The surface this nanobody covers combines hydrophobic side chains on β-strands with a loop bearing two neighbouring glutamates and a tyrosine. It belongs to a bacterial molybdopterin synthase sulfur carrier subunit.

Target sequence: MMSKIRTTIKFFASMKDAIGERERTVLLPEGSNVDYILKDLKNQYPKLAKMIDCSFIALNEEYALKHTLLKEGDSLAIIPPVSGG

Starting nanobody: QVQLVESGGGLVQAGGSLRLSCAVSGRTSSIVAVGWFRQAPGKEREFVAGIGWRSGSTYVADSAKGRFTISRDNAKNSVYLQMDSLKPEDTALYYCAALRIYRDEDSGEEDAFVYWGQGTQVTVSS

Numbering runs sequentially along each chain, without an antibody scheme. All structures and binding outcomes here are computer predictions rather than measurements. Each round is compared with the parent sequence, the best design so far.

## Round 1: Three loops at once

Q: What follows from V32S in CDR1, R54K in CDR2 and A97L in CDR3?

A: The modelled interaction gets much weaker. Val32 lies against target Glu61, Glu62 and Tyr63, whereas serine reaches only Glu61. Lysine loses Arg54's salt bridge to target Glu62, while position 97 still meets target Phe56. The nanobody also shifts, and no single swap can be blamed.

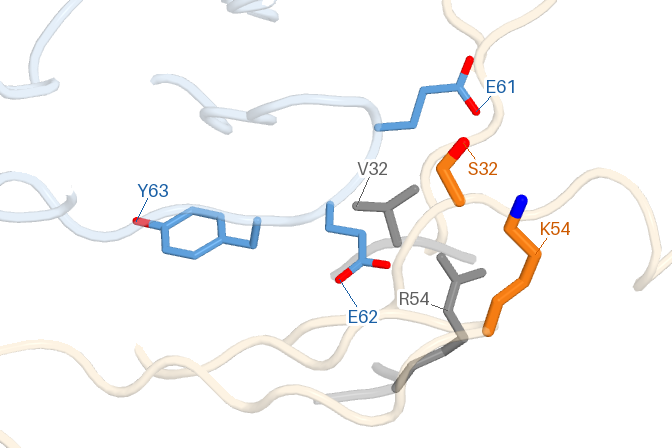
V32S and R54K near target Glu61, Glu62 and Tyr63, with old side chains gray, new ones orange and target residues blue. In every panel, a dashed line is a polar contact in that particular model; a bond that most other predictions lack is treated as absent in the text.

## Round 2: Acid to amide

Q: Does E109Q, removing a CDR3 charge, matter?

A: It is predicted to be harmless. Glu109's salt bridge to target Arg22 disappears, suggesting that this pair contributes little. With nothing gained, the parent sequence stays.

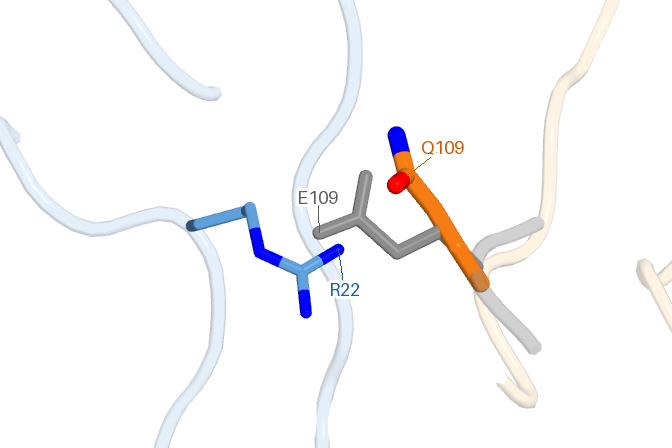
E109Q beside target Arg22.

## Round 3: Two arginines

Q: How does the nanobody respond to V32R, with G50R and Y59F in CDR2?

A: These swaps are predicted to weaken binding greatly. Beforehand, Val32 rests on the target's acidic loop, while Gly50 and Tyr59 graze target Tyr63. Afterwards the nanobody cannot be placed reliably, so crowding by the arginines is only a guess.

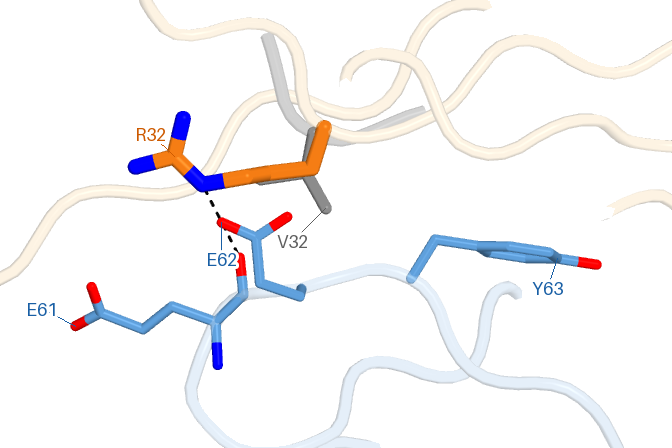
V32R with target Glu61, Glu62 and Tyr63.

## Round 4: Around target Phe56

Q: What about A33Y in CDR1, with L99T and V114R in CDR3?

A: The combination is predicted to be very harmful. All three original residues touch target Phe56, and the variant has no dependable modelled arrangement. Polar and charged groups may suit this hydrophobic patch poorly, but their effects cannot be separated.

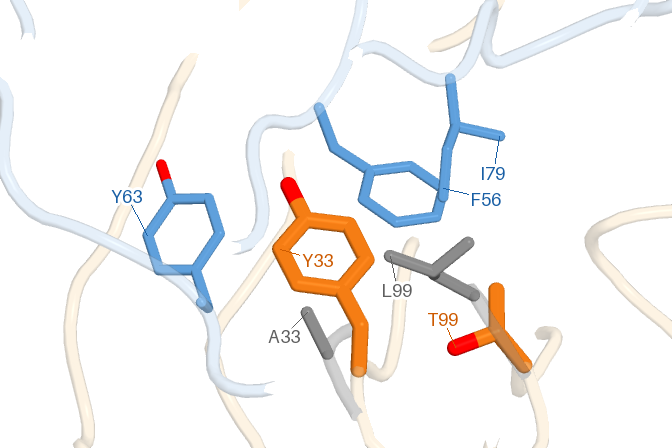
A33Y and L99T with target Phe56, Tyr63 and Ile79.

## Round 5: Hydroxyl to methyl

Q: What does T58V do in CDR2?

A: Predicted binding holds level, and the swap is not kept. These similarly shaped side chains both merely brush target Leu65.

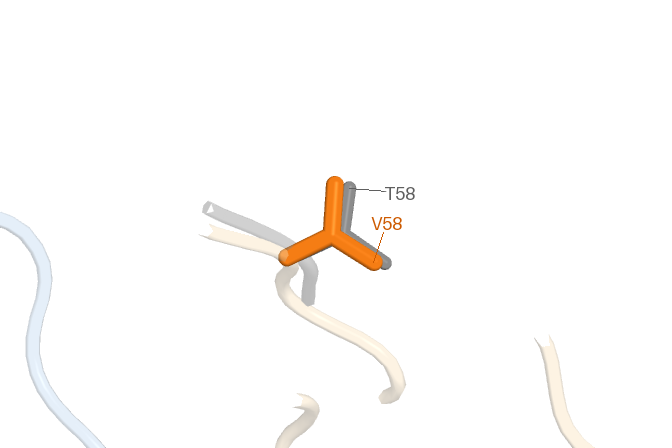
T58V, with no target residue near enough to draw.

## Round 6: Ring to charge

Q: How does F113R in CDR3 fare?

A: It is predicted to strengthen binding and joins the parent sequence. Neither side chain holds a steady target contact, so the cause is unclear. Elsewhere, binder Arg103 loses a potentially repulsive approach to target Lys10, but also its salt bridge to target Glu61.

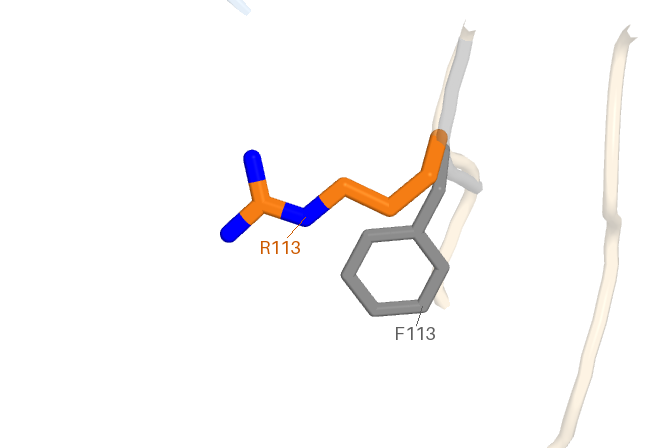
F113R, with no target residue close enough to show.

## Round 7: Exchanging tyrosines

Q: Suppose A33Y comes with Y59R and, in CDR3, Y102E?

A: The modelled interaction gets stronger, and all three swaps carry forward. Ala33 touches target Phe56 and Tyr63; tyrosine meets Glu62 and Tyr63 instead. Position 59 gives up a hydrogen bond to target Lys66, and position 102 has no steady partner either way. The nanobody shifts, bringing its framework Phe37 and Phe47 onto target Tyr63. That aromatic packing may help, but credit belongs to the set.

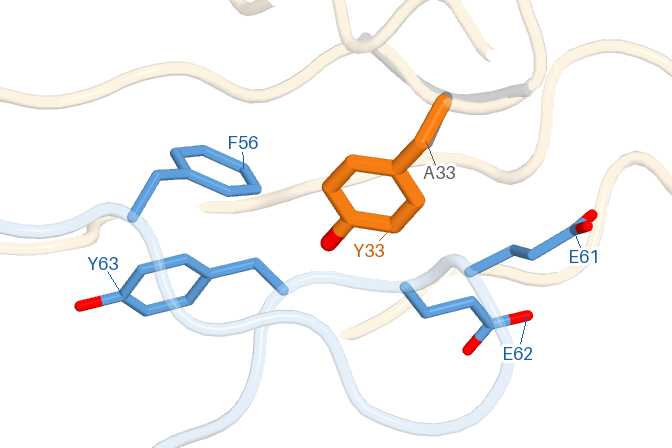
A33Y with target Phe56, Glu61, Glu62 and Tyr63, the old binder overlaid on the new pose.

## Round 8: A more hydrophobic CDR3

Q: What comes of E110W, D111V and V114F?

A: Predicted binding becomes far weaker. Tryptophan forfeits Glu110's salt bridge to target Lys10, while position 111 still only skims target Phe12. Position 114 leaves target Phe56 and Ile79 for Val82. The nanobody moves, and its Phe37 and Phe47 lose target Tyr63, perhaps because the added bulk does not fit.

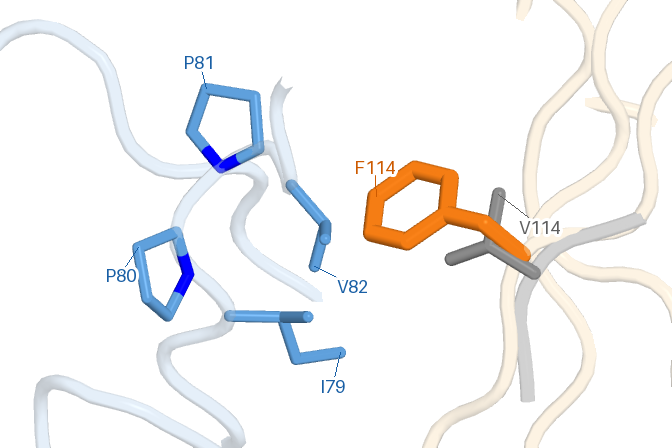
V114F with target Ile79, Pro80, Pro81 and Val82, the old binder overlaid on the new pose.

## Round 9: Aliphatic to aromatic

Q: What happens with L99F alone?

A: The swap is predicted to be very harmful. Leucine touches target Phe56 and Glu61; phenylalanine keeps both and adds Ala58 and Ile79. However, binder Ala112 loses target Ile79. The ring may displace its neighbours, a reminder that extra contacts need not mean a better fit.

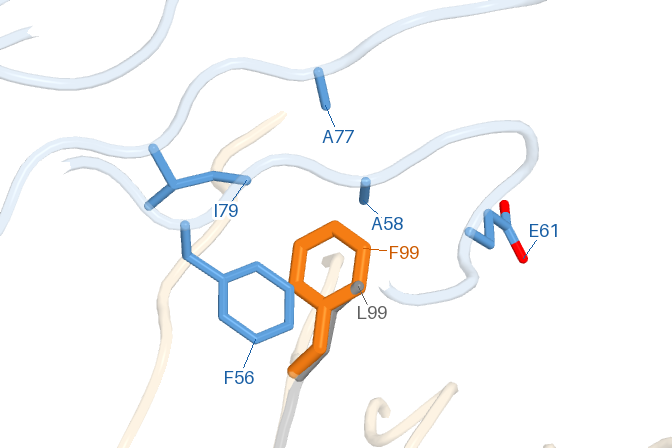
L99F among target Phe56, Ala58, Glu61, Ala77 and Ile79.

## Round 10: Serine in CDR1

Q: What is the effect of Y33S?

A: The modelled interaction gets much weaker. Serine hydrogen-bonds to the backbone of target Glu61 but loses tyrosine's packing against target Glu62 and Tyr63. Since nothing else is swapped, the ring appears important in this parent sequence.

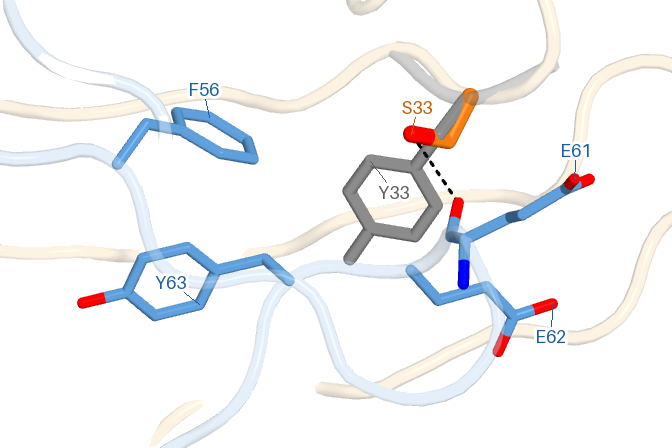
Y33S beside target Phe56, Glu61, Glu62 and Tyr63.

## Round 11: Glycine to arginine

Q: Where does G52R in CDR2 lead?

A: It is predicted to be helpful and enters the parent sequence. Glycine has no steady partner, whereas arginine lies against target Glu62, forms a salt bridge with it and hydrogen-bonds to the backbone of target Asn60. Its reach and positive charge seem well matched to this loop. Binder Arg59 also pairs with target Glu62, and binder Tyr33 gains target Phe56.

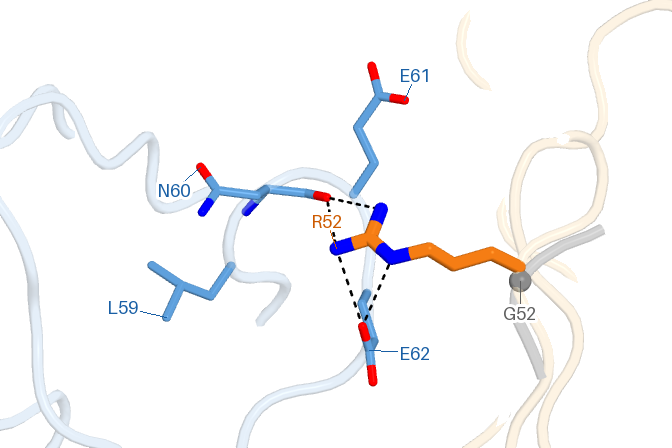
G52R with target Leu59, Asn60, Glu61 and Glu62.

## Round 12: Within chemical families

Q: How about R52K, with I101F and A112V in CDR3?

A: Together they are predicted to weaken binding. Lysine keeps the salt bridge to target Glu62 but drops the backbone hydrogen bond. Phe101 only grazes target Glu61, where isoleucine packs, and Val112 retains target Phe12 and Ile79. The missing hydrogen bond may matter, though this round does not isolate it.

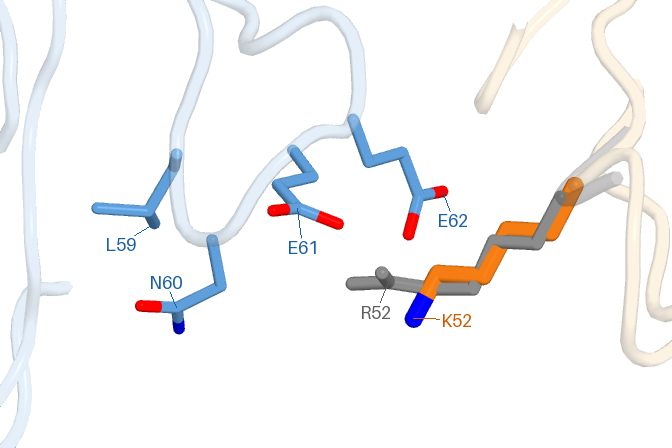
R52K near target Leu59, Asn60, Glu61 and Glu62.

## Round 13: A shorter acid

Q: Does E110D change anything?

A: Predicted binding is essentially unchanged, and glutamate stays. Aspartate loses the salt bridge to target Lys10 and the packing against target Lys10 and Phe12, so these look dispensable. The lost bridge alone probably does not explain round 8.

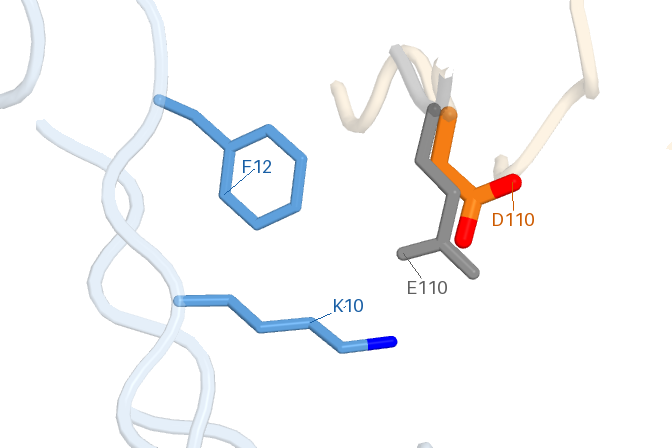
E110D with target Lys10 and Phe12.

## Round 14: Earlier residues revisited

Q: What if Y33A, R59Y and R113F restore three starting residues?

A: A far weaker modelled interaction results. Alanine loses the ring's contacts with target Phe56, Glu62 and Tyr63, and Tyr59 cannot form the salt bridge to Glu62. Position 113 loses only a glancing contact with target Ile79. The nanobody shifts and Arg52's backbone hydrogen bond goes, suggesting that these positions support one another.

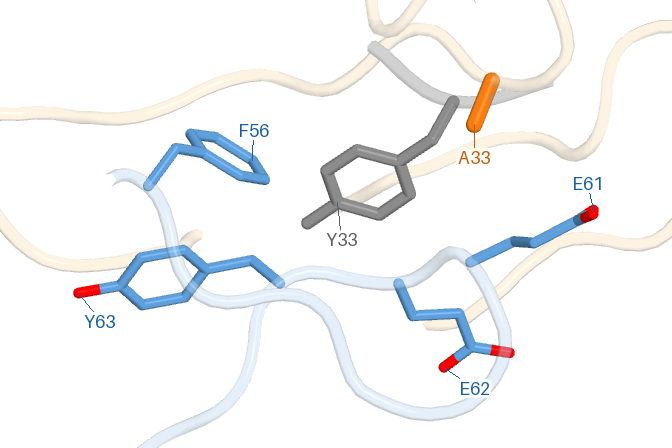
Y33A with target Phe56, Glu61, Glu62 and Tyr63.

## Round 15: Charge reversal

Q: What does R52E do?

A: It is predicted to be harmful. Arginine's salt bridge and hydrogen bond vanish, and a negative charge now sits near target Glu62, probably repelling it.

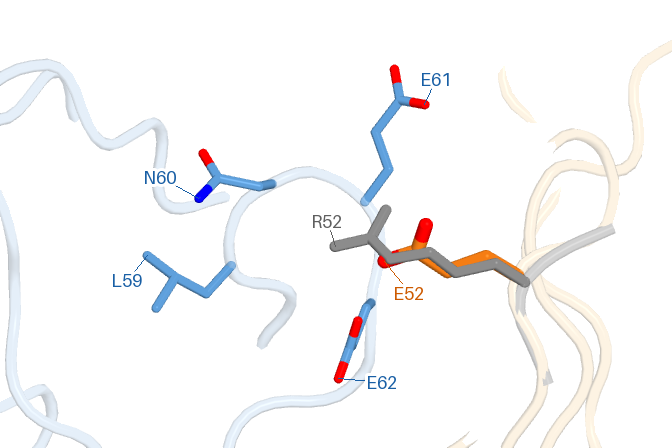
R52E beside target Leu59, Asn60, Glu61 and Glu62.

## Round 16: One carbon fewer

Q: How does I101V compare?

A: The swap is predicted to be harmless, but is not adopted. Valine makes lighter contact with target Glu61. Gains elsewhere may compensate: binder Phe47 meets target Leu65, and binder Arg59 hydrogen-bonds to the backbone of target Tyr63.

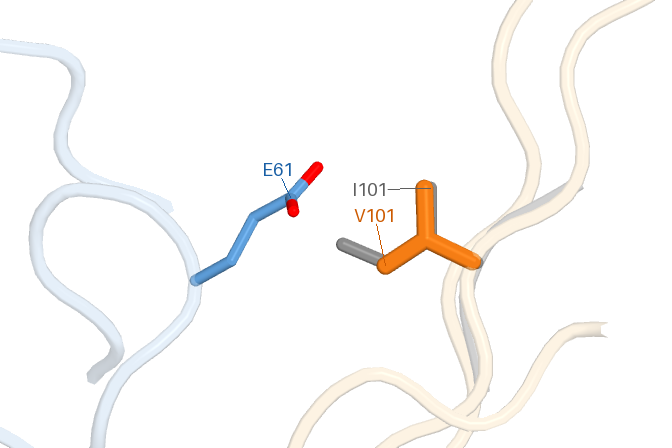
I101V next to target Glu61.

## What this target wants

The best design comes from round 11. It carries A33Y, G52R, Y59R, Y102E and F113R, and its confidently modelled interaction is far stronger than the starting one.

Final nanobody: QVQLVESGGGLVQAGGSLRLSCAVSGRTSSIVYVGWFRQAPGKEREFVAGIRWRSGSTRVADSAKGRFTISRDNAKNSVYLQMDSLKPEDTALYYCAALRIERDEDSGEEDARVYWGQGTQVTVSS

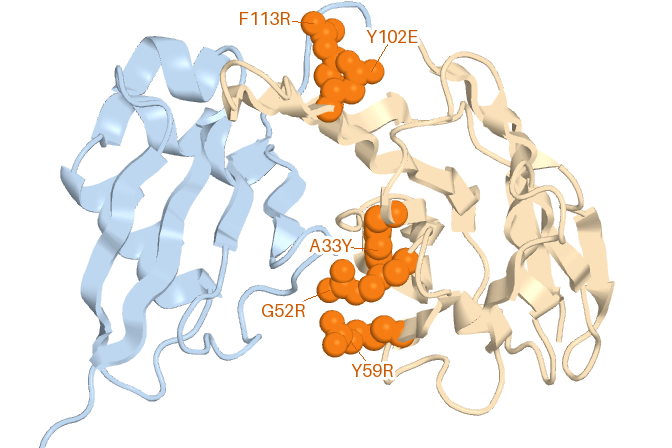
The final complex, with the target pale blue, the binder pale orange and side chains changed from the start as orange spheres.

The predictions favor a binder that meets the target's acidic loop with both packing and positive charge. The clearest evidence supports tyrosine at binder position 33, against target Phe56, Glu62 and Tyr63, and arginine at 52, reaching target Glu62 and the Asn60 backbone. Binder Arg59, Val32, Phe37 and Phe47 also contact this loop, though none is tested alone. Arginine is favored at 113 for unclear reasons.

Over the target's strands, the predictions favor modest hydrophobic side chains: leucine rather than phenylalanine at binder position 99 and, less certainly, valine at 114. Binder positions 58, 101, 109 and 110 tolerate conservative swaps, even at the cost of a salt bridge. The changes to avoid are shrinking Tyr33, placing an acid at 52 and adding bulk where CDR3 meets target Phe56 and Ile79.